# Fitting an antibody to a four-helix bundle

The target is a four-helix bundle protein from the cyanobacterial order Nostocales, and the sequence used here may be just one domain of it. The binding site runs along two helical stretches and ends at a loop near the C-terminus.

Target sequence: MSVPSNIAEGYGRVHKAEYVRFLQIALGSLRELDTQLIIAKEVGLANPELFTSVMNEVDEMQKIMVATLQKVQNN

The binder is an antibody Fv, which starts as: VH: EVQLVESGGGLVQPGGSLRLSCAASGFTLFIFFMNWVRQAPGKGLEWVGFIINVLNGSTTEYSTSVKGRFTISRDNSKNTLYLQMNSLRAEDTAVYYCARLGDILAPGFWGQGTLVTVSS VL: DIQMTQSPSSLSASVGDRVTITCRASSSVALLHWYQQKPGKAPKLLIYDASTLASGVPSRFSGSGSGTDYTLTISSLQPEDFATYYCQQSDSPLSTFGQGTKLEIK

The two are predicted to dock like this:
Amino acid sequence: MSVPSNIAEGYGRVHKAEYVRFLQIALGSLRELDTQLIIAKEVGLANPELFTSVMNEVDEMQKIMVATLQKVQNN
Amino acid sequence: EVQLVESGGGLVQPGGSLRLSCAASGFTLFIFFMNWVRQAPGKGLEWVGFIINVLNGSTTEYSTSVKGRFTISRDNSKNTLYLQMNSLRAEDTAVYYCARLGDILAPGFWGQGTLVTVSS
Amino acid sequence: DIQMTQSPSSLSASVGDRVTITCRASSSVALLHWYQQKPGKAPKLLIYDASTLASGVPSRFSGSGSGTDYTLTISSLQPEDFATYYCQQSDSPLSTFGQGTKLEIK
């Protein structure tokens, strides 16, 4: 193991942690939005069918984020 | 049907500014991560930056070639993404694409592109 | 930045040929994607996460590799496959594309 190899690995680890942090913050925001949409639908703020498409999109994006985080964190 | 339509390209002098638009239809723009990618004439693809939604707004990241000069934003009421380009250089001449990120945040949906030419 | 180098830069092939294109990263990456682009058109996602076919992509396309060395294979070339192909890494904060491989009809 050469010194350049160790330096490159350390550099990559710092940038990976920053990327993971951004993705985690975004996932948290999506989870909060999902909760807000559920509450808004249940208290009748608008026609329930208007929420369905947006809630499905939020669910899709959450799944994408979870899968991406797992891939980035485990590699 | 997901569609992305870029507009606002044109001829601009070095040092000038230009704002590109990306009108989205078939999905709710602010929910998904969006990307700008450019392609100089006869050259390959170059990532420009992305925008993600967070609790109190949006977070952006940019390639080193444009950071400090370009700004990505969106207007949720118009379902439209923007790229503000300042301090333009000849090297910024390219077709600019917007893209919606899909699985594993790979850009899976692309617009047709809009040409920006930076020339005296 | 992680540099992505594709080989070859261009190649000529005939319908029915097996074609292999390589992509080498300057340091190890985990999120590697492949795109097809035809003249005057936007890129199209073919393969994401090294080997998973995007929706609607024919099974003659396949991807493999890990770390720094990745390949895209077209098992039996069709007329609509003549295009330029790009790889992209997206597991660093600064995403980068390869320089492209132009596949032409012989």

All the structures and binding outcomes described here come from computation, not measurement. Binder residues carry H: for the heavy chain or L: for the light chain, while target residues have no prefix. Numbering runs sequentially along each chain rather than following an antibody scheme.

At the start, CDR-H1 lies against E57 to M61, and CDR-H2 covers F22 to E32. CDR-H3 reaches I64 to T68, and the light chain meets Y19, K71 and N75. Each step edits the current lead, initially this starting design, and is compared with it.

## H:T28I, H:I104M, L:D49Y and L:P93A

What happens when edits in four loops remove a hydroxyl, a charge and a proline, and lengthen a greasy side chain? The design ranks lower, and the current lead stays.

H:I28 packs against V54 and E57 and keeps the backbone hydrogen bond to E57, but loses threonine's side-chain bond. L:Y49 still touches K71 but cannot form aspartate's salt bridge. H:M104 reaches K71 as well as A67, and L:A93 stays on Y19. Nearby, H:L105 trades I64 and M65 for L23, and L:L31 leaves K71. The lost polar bonds plausibly cost more than the new packing returns.

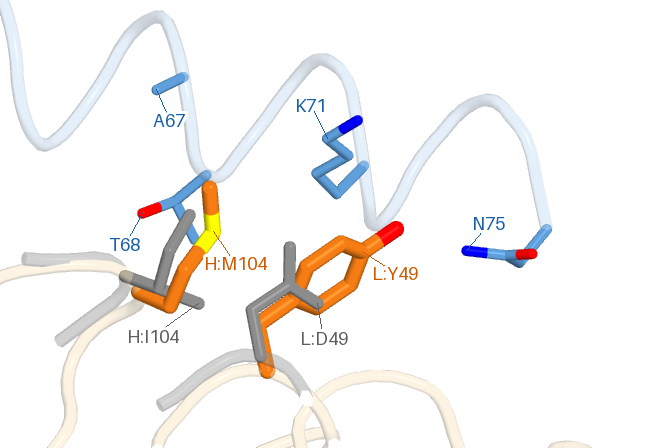
H:I104M and L:D49Y near A67, T68, K71 and N75, with old side chains gray, new ones orange and target residues blue. Each close-up shows one of several predicted models, with close polar atoms joined by dashes; the discussion ignores those that don't recur across predictions.

## H:T28W, H:I31W and H:G102E

How do two tryptophans in CDR-H1 and a glutamate in CDR-H3 fare? Predicted affinity decreases sharply, and the edits are dropped.

The model cannot place this variant reliably, so only the old contacts offer clues. H:T28 hydrogen-bonds to E57, H:I31 rests on E57 and V58, and H:G102 grazes I64. Tryptophans may crowd this helix, while glutamate would bring a charge next to a hydrophobic side chain.

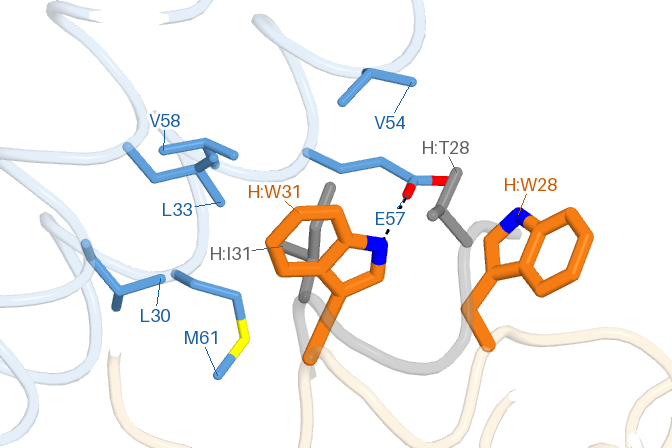
H:I31W and H:T28W beside V54, E57, V58 and M61.

## H:I31L, H:F50M and H:V54F

What about exchanging hydrophobic residues for others in CDR-H1 and CDR-H2? The ranking is about level, so the current lead is kept.

H:L31 covers E57 and V58 just as isoleucine does. H:M50 finds Y19, and H:F54 adds F22 to its contacts with I25 and A26. H:L55 also gains L33, and H:L105 gains L23. However, H:E61 comes close to the like-charged E18, and that repulsion may offset the added packing.

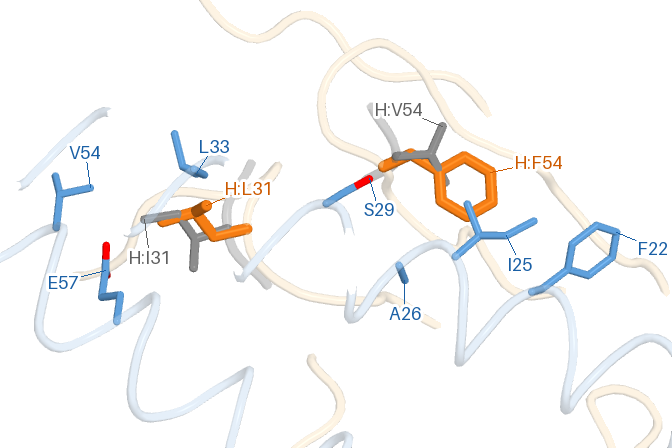
H:I31L and H:V54F with F22, I25, A26, V54 and E57.

## H:T28Y, L:L31Y and L:D49N

Suppose CDR-H1 and CDR-L1 each take a tyrosine, and an aspartate in CDR-L2 becomes an amide: what follows? By the model, the variant is far less likely to bind, and it is set aside.

No dependable pose emerges. In the current lead, both edited light-chain residues touch K71, and neutral asparagine cannot reproduce the salt bridge. Tyrosine also holds its hydroxyl much farther out than H:T28 does, so the grip on E57 and K71 may weaken together.

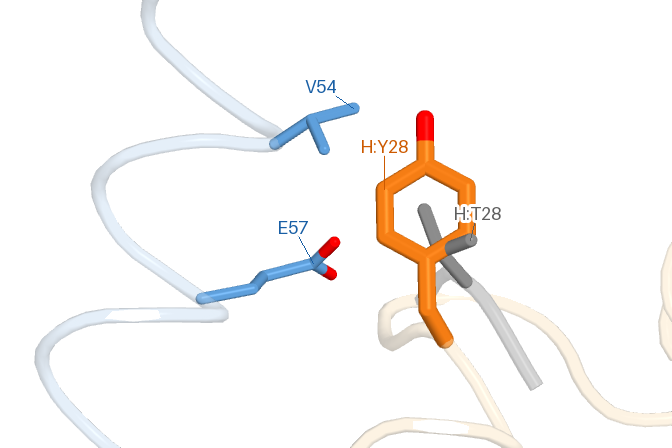
H:T28Y near V54 and E57, with the variant laid onto the earlier design's pose.

## H:T28F, H:I31H, H:R100N and L:D91V

What comes of putting rings into CDR-H1 while removing a charge from each CDR3? This combination is expected to hurt badly, and the current lead stands.

The variant's position on the target is uncertain. Phenylalanine lacks the hydroxyl that bonds to E57, and histidine is a polar replacement for the isoleucine on V58. H:R100 and L:D91 only brush E60 and Y19, respectively, though losing arginine could matter beside such an acidic patch.

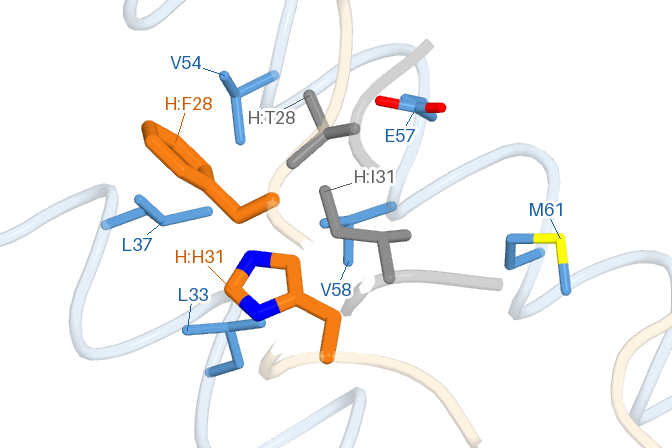
H:I31H and H:T28F near V54, E57, V58 and M61.

## H:G57F, H:L105M, L:D91S and L:P93L

And if CDR-H2 gains a ring, CDR-H3 a methionine, and CDR-L3 a serine and a leucine? The design ranks higher and becomes the current lead.

Where glycine has no steady contact, H:F57 covers F22, I25 and A26. L:L93 extends beyond Y19 to E18 and F22. H:V54 leaves I25 and gains S29, L30 and L33, although H:L55 loses its backbone hydrogen bond to S29. H:M105 holds M65 and T68 but lets go of I64, and L:S91 remains marginal at Y19. Broader hydrophobic coverage around F22 is a likely explanation, but no edit is tested alone.

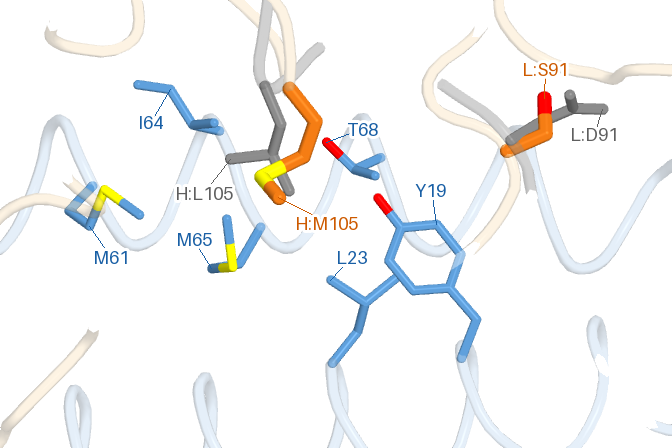
H:L105M and L:D91S with Y19, L23, I64, M65 and T68.

## H:F32M, H:F57M, H:L101W and L:A30H

How does the design respond when two heavy-chain rings become methionines and rings appear in CDR-H3 and CDR-L1? Its predicted affinity decreases steeply, so these edits go no further.

H:F32 lies across E57, E60 and M61, whereas H:M32 only skims E57 and M61. The current lead's salt bridge from H:R100 to E60 disappears, as does the contact of H:M105 with M65. H:M57 and H:W101 keep their predecessors' partners, and L:H30 adds K16 and V72 to N75. Gains at the rim apparently cannot make up for a loosened center.

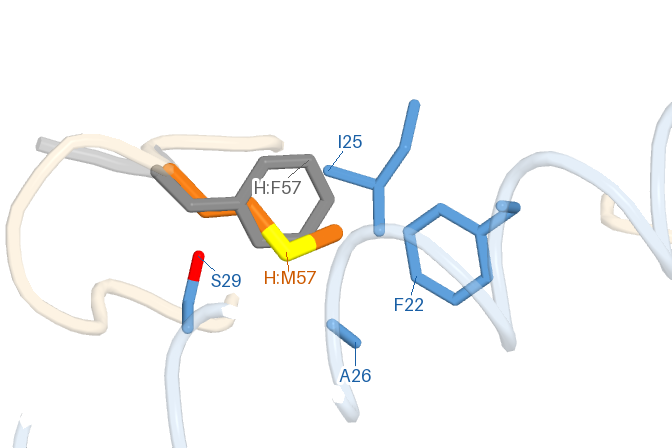
H:F57M against F22, I25, A26 and S29.

## H:I52F, H:I104Y and L:V29I

What do two aromatic replacements in the heavy chain and a slightly larger side chain in CDR-L1 do? They make the design more likely to bind, by the model, and all are carried forward.

H:I52 touches F22, while H:F52 instead reaches A26 and L30. H:Y104 keeps A67 and T68 and adds K71, whose long hydrocarbon stem is a natural partner for a flat ring. L:I29 just grazes N75, where valine has no steady contact. The rings seem the likeliest contributors, since each reaches new hydrophobic surface.

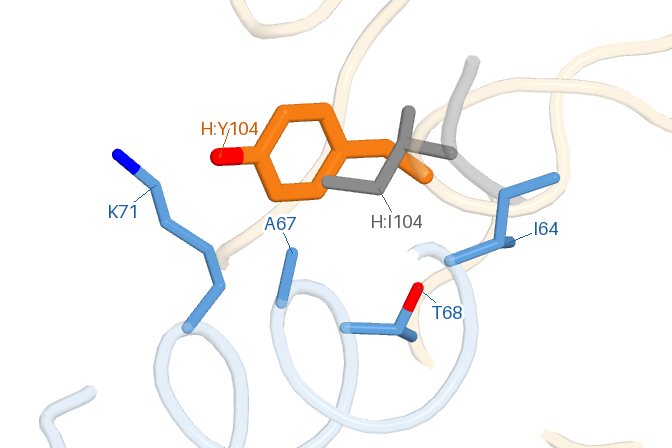
H:I104Y beside I64, A67, T68 and K71.

## H:F27L, H:F50I and L:S92L

What if two heavy-chain phenylalanines and a CDR-L3 serine all become branched aliphatic residues? The variant ranks much lower and is discarded.

It has no trustworthy pose. In the current lead, H:F50 packs against F22, while H:F27 and L:S92 make only glancing contact with E57 and Y19, respectively. These modest contacts do not readily explain so large a drop. The edits may disturb the shape of the antibody's own loops.

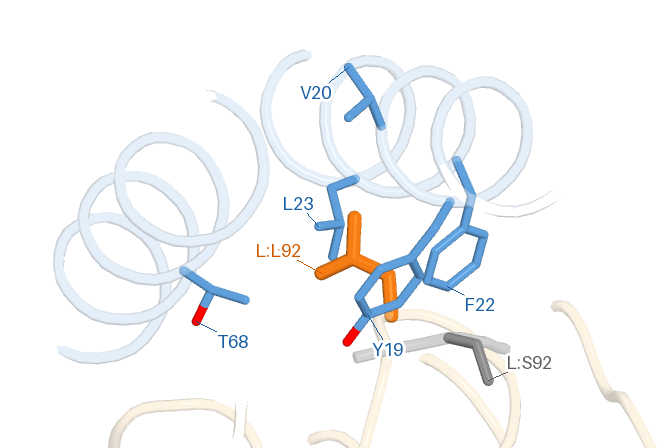
L:S92L near Y19, F22 and L23, with the variant laid onto the earlier design's pose.

## H:F52L, H:Y104M and L:L31T

Where does the design go if leucine and methionine replace the rings in CDR-H2 and CDR-H3, and CDR-L1 takes a threonine? Predicted affinity decreases greatly, leaving the current lead in place.

H:L52 touches F22 instead of A26 and L30, H:M104 loses A67, and L:T31 no longer holds K71. The whole pose shifts. H:V54 comes away from S29, L30 and L33, while CDR-H1 picks up the target's V54 and E42. The replaced side chains may together keep the antibody seated.

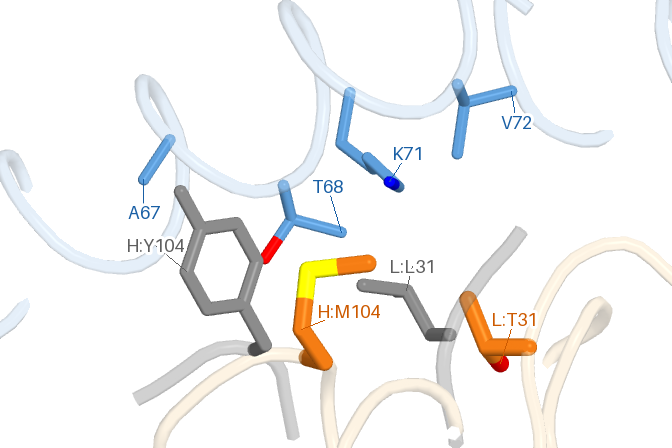
H:Y104M and L:L31T near A67, T68, K71 and V72.

## H:F33V, H:L101V and L:S90T

What is the effect of shrinking residues in CDR-H1 and CDR-H3 to valine and adding a methyl group in CDR-L3? The edits are expected to help, and this variant takes over as the current lead.

H:V33 keeps M61 but gives up F22 and M65, both of which H:F52 now picks up. H:V101 and H:M105 also gain M61, and L:T90 preserves the backbone hydrogen bond to Y19. Smaller residues probably leave room for their neighbors to settle against the target.

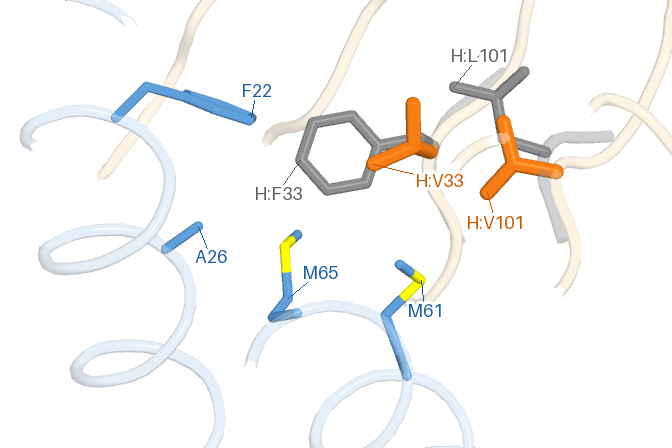
H:F33V and H:L101V with F22, A26, M61 and M65.

## H:G102A, L:L31E and L:L93F

What do a methyl group in CDR-H3, an acid in CDR-L1 and a ring in CDR-L3 bring? The result ranks far lower and is not kept.

The model finds no convincing arrangement. Glutamate might seem a good partner for K71, but it replaces a leucine that packs there. Phenylalanine may not fit where L:L93 meets E18, Y19 and F22, and H:G102, beside I64, may have no room for a side chain. The causes cannot be separated.

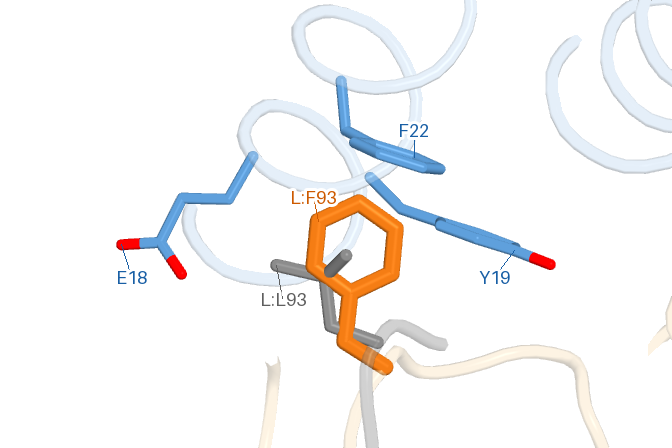
L:L93F near E18, Y19 and F22, with the variant laid onto the earlier design's pose.

## H:T28R, L:A30S and L:S92T

How about an arginine in CDR-H1 with two small changes in the light chain? Predicted affinity is essentially unchanged, and the current lead remains.

H:R28 keeps the backbone hydrogen bond to E57, adds a salt bridge to it, hydrogen-bonds to S53 and packs against V54 and E57. L:S30 stays on N75, and L:T92 still only grazes Y19. The extra bonds may merely repay the cost of ordering a long, flexible side chain and stripping water from it.

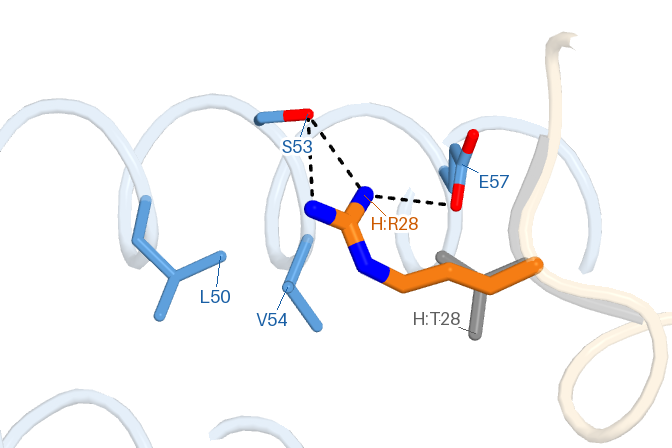
H:T28R with L50, S53, V54 and E57.

## H:Y104K, L:S28H and L:D49E

What follows from a lysine in CDR-H3, a histidine in CDR-L1 and a longer acid in CDR-L2? Binding becomes much less likely, by the model, and the edits are left behind.

The pose is unresolved. Lysine would put a positive charge near K71 in place of the ring covering A67, T68 and K71. Glutamate keeps the charge of L:D49 but may alter the salt bridge's geometry. L:S28 only brushes N75, so its contacts say little about its role.

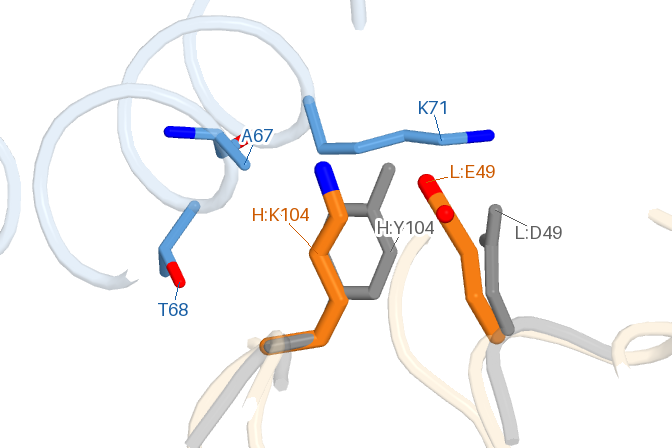
H:Y104K and L:D49E near A67, T68 and K71, with the variant laid onto the earlier design's pose.

## H:I31W, L:L31R and L:S92M

What happens when CDR-H1, CDR-L1 and CDR-L3 each receive a larger side chain? These edits are expected to hurt considerably, so the current lead is unchanged.

The model again offers no reliable placement. Arginine could repel K71, and methionine is much longer than the serine beside Y19. Every variant with a ring at H:31 loses its pose, while the one with leucine holds level, which suggests limited room against E57 and V58.

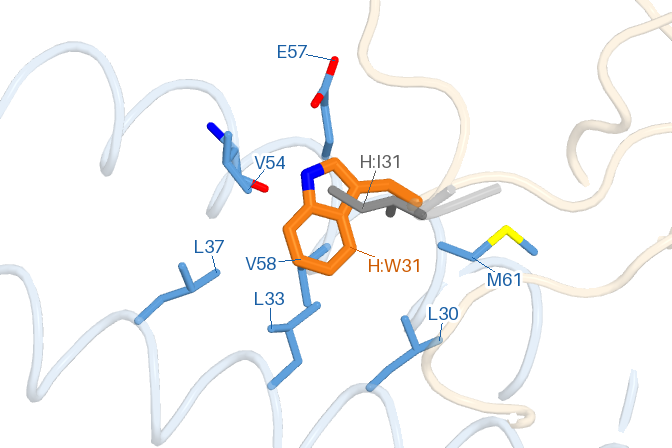
H:I31W near V54, E57, V58 and M61, with the variant laid onto the earlier design's pose.

## The resulting design

The best design overall carries H:F33V, H:I52F, H:G57F, H:L101V, H:I104Y, H:L105M, L:V29I, L:S90T, L:D91S and L:P93L. It ranks far higher than the start, and its predicted interface is confident.

Its sequence is: VH: EVQLVESGGGLVQPGGSLRLSCAASGFTLFIFVMNWVRQAPGKGLEWVGFIFNVLNFSTTEYSTSVKGRFTISRDNSKNTLYLQMNSLRAEDTAVYYCARVGDYMAPGFWGQGTLVTVSS VL: DIQMTQSPSSLSASVGDRVTITCRASSSIALLHWYQQKPGKAPKLLIYDASTLASGVPSRFSGSGSGTDYTLTISSLQPEDFATYYCQQTSSLLSTFGQGTKLEIK

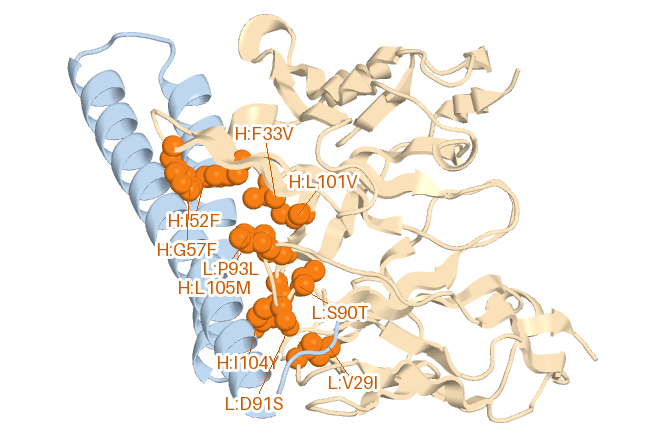
The whole final complex, with the target pale blue, the binder pale orange and side chains that differ from the start as orange spheres.

## What this target wants

Because edits always come in groups, these preferences are inferences. The predictions favor broad hydrophobic coverage of F22, I25, A26, L30 and L33, supplied by phenylalanines at H:50, H:52 and H:57 with H:V54, H:L55 and L:L93 alongside. Around M61 and M65, they favor H:F32 and flexible H:M105, with small valines at H:33 and H:101 leaving space. A tyrosine at H:104 suits A67, T68 and K71.

Around this core, the predictions favor polar anchors: threonine or arginine at H:28 for E57, H:R100 for E60, L:D49 for K71, and the backbone of L:T90 for Y19. They also favor keeping leucine at L:31, glycine at H:102 and a small residue at L:92. They argue against rings at H:28 or H:31, positive charges beside K71, and trading an established polar bond for more packing at the rim.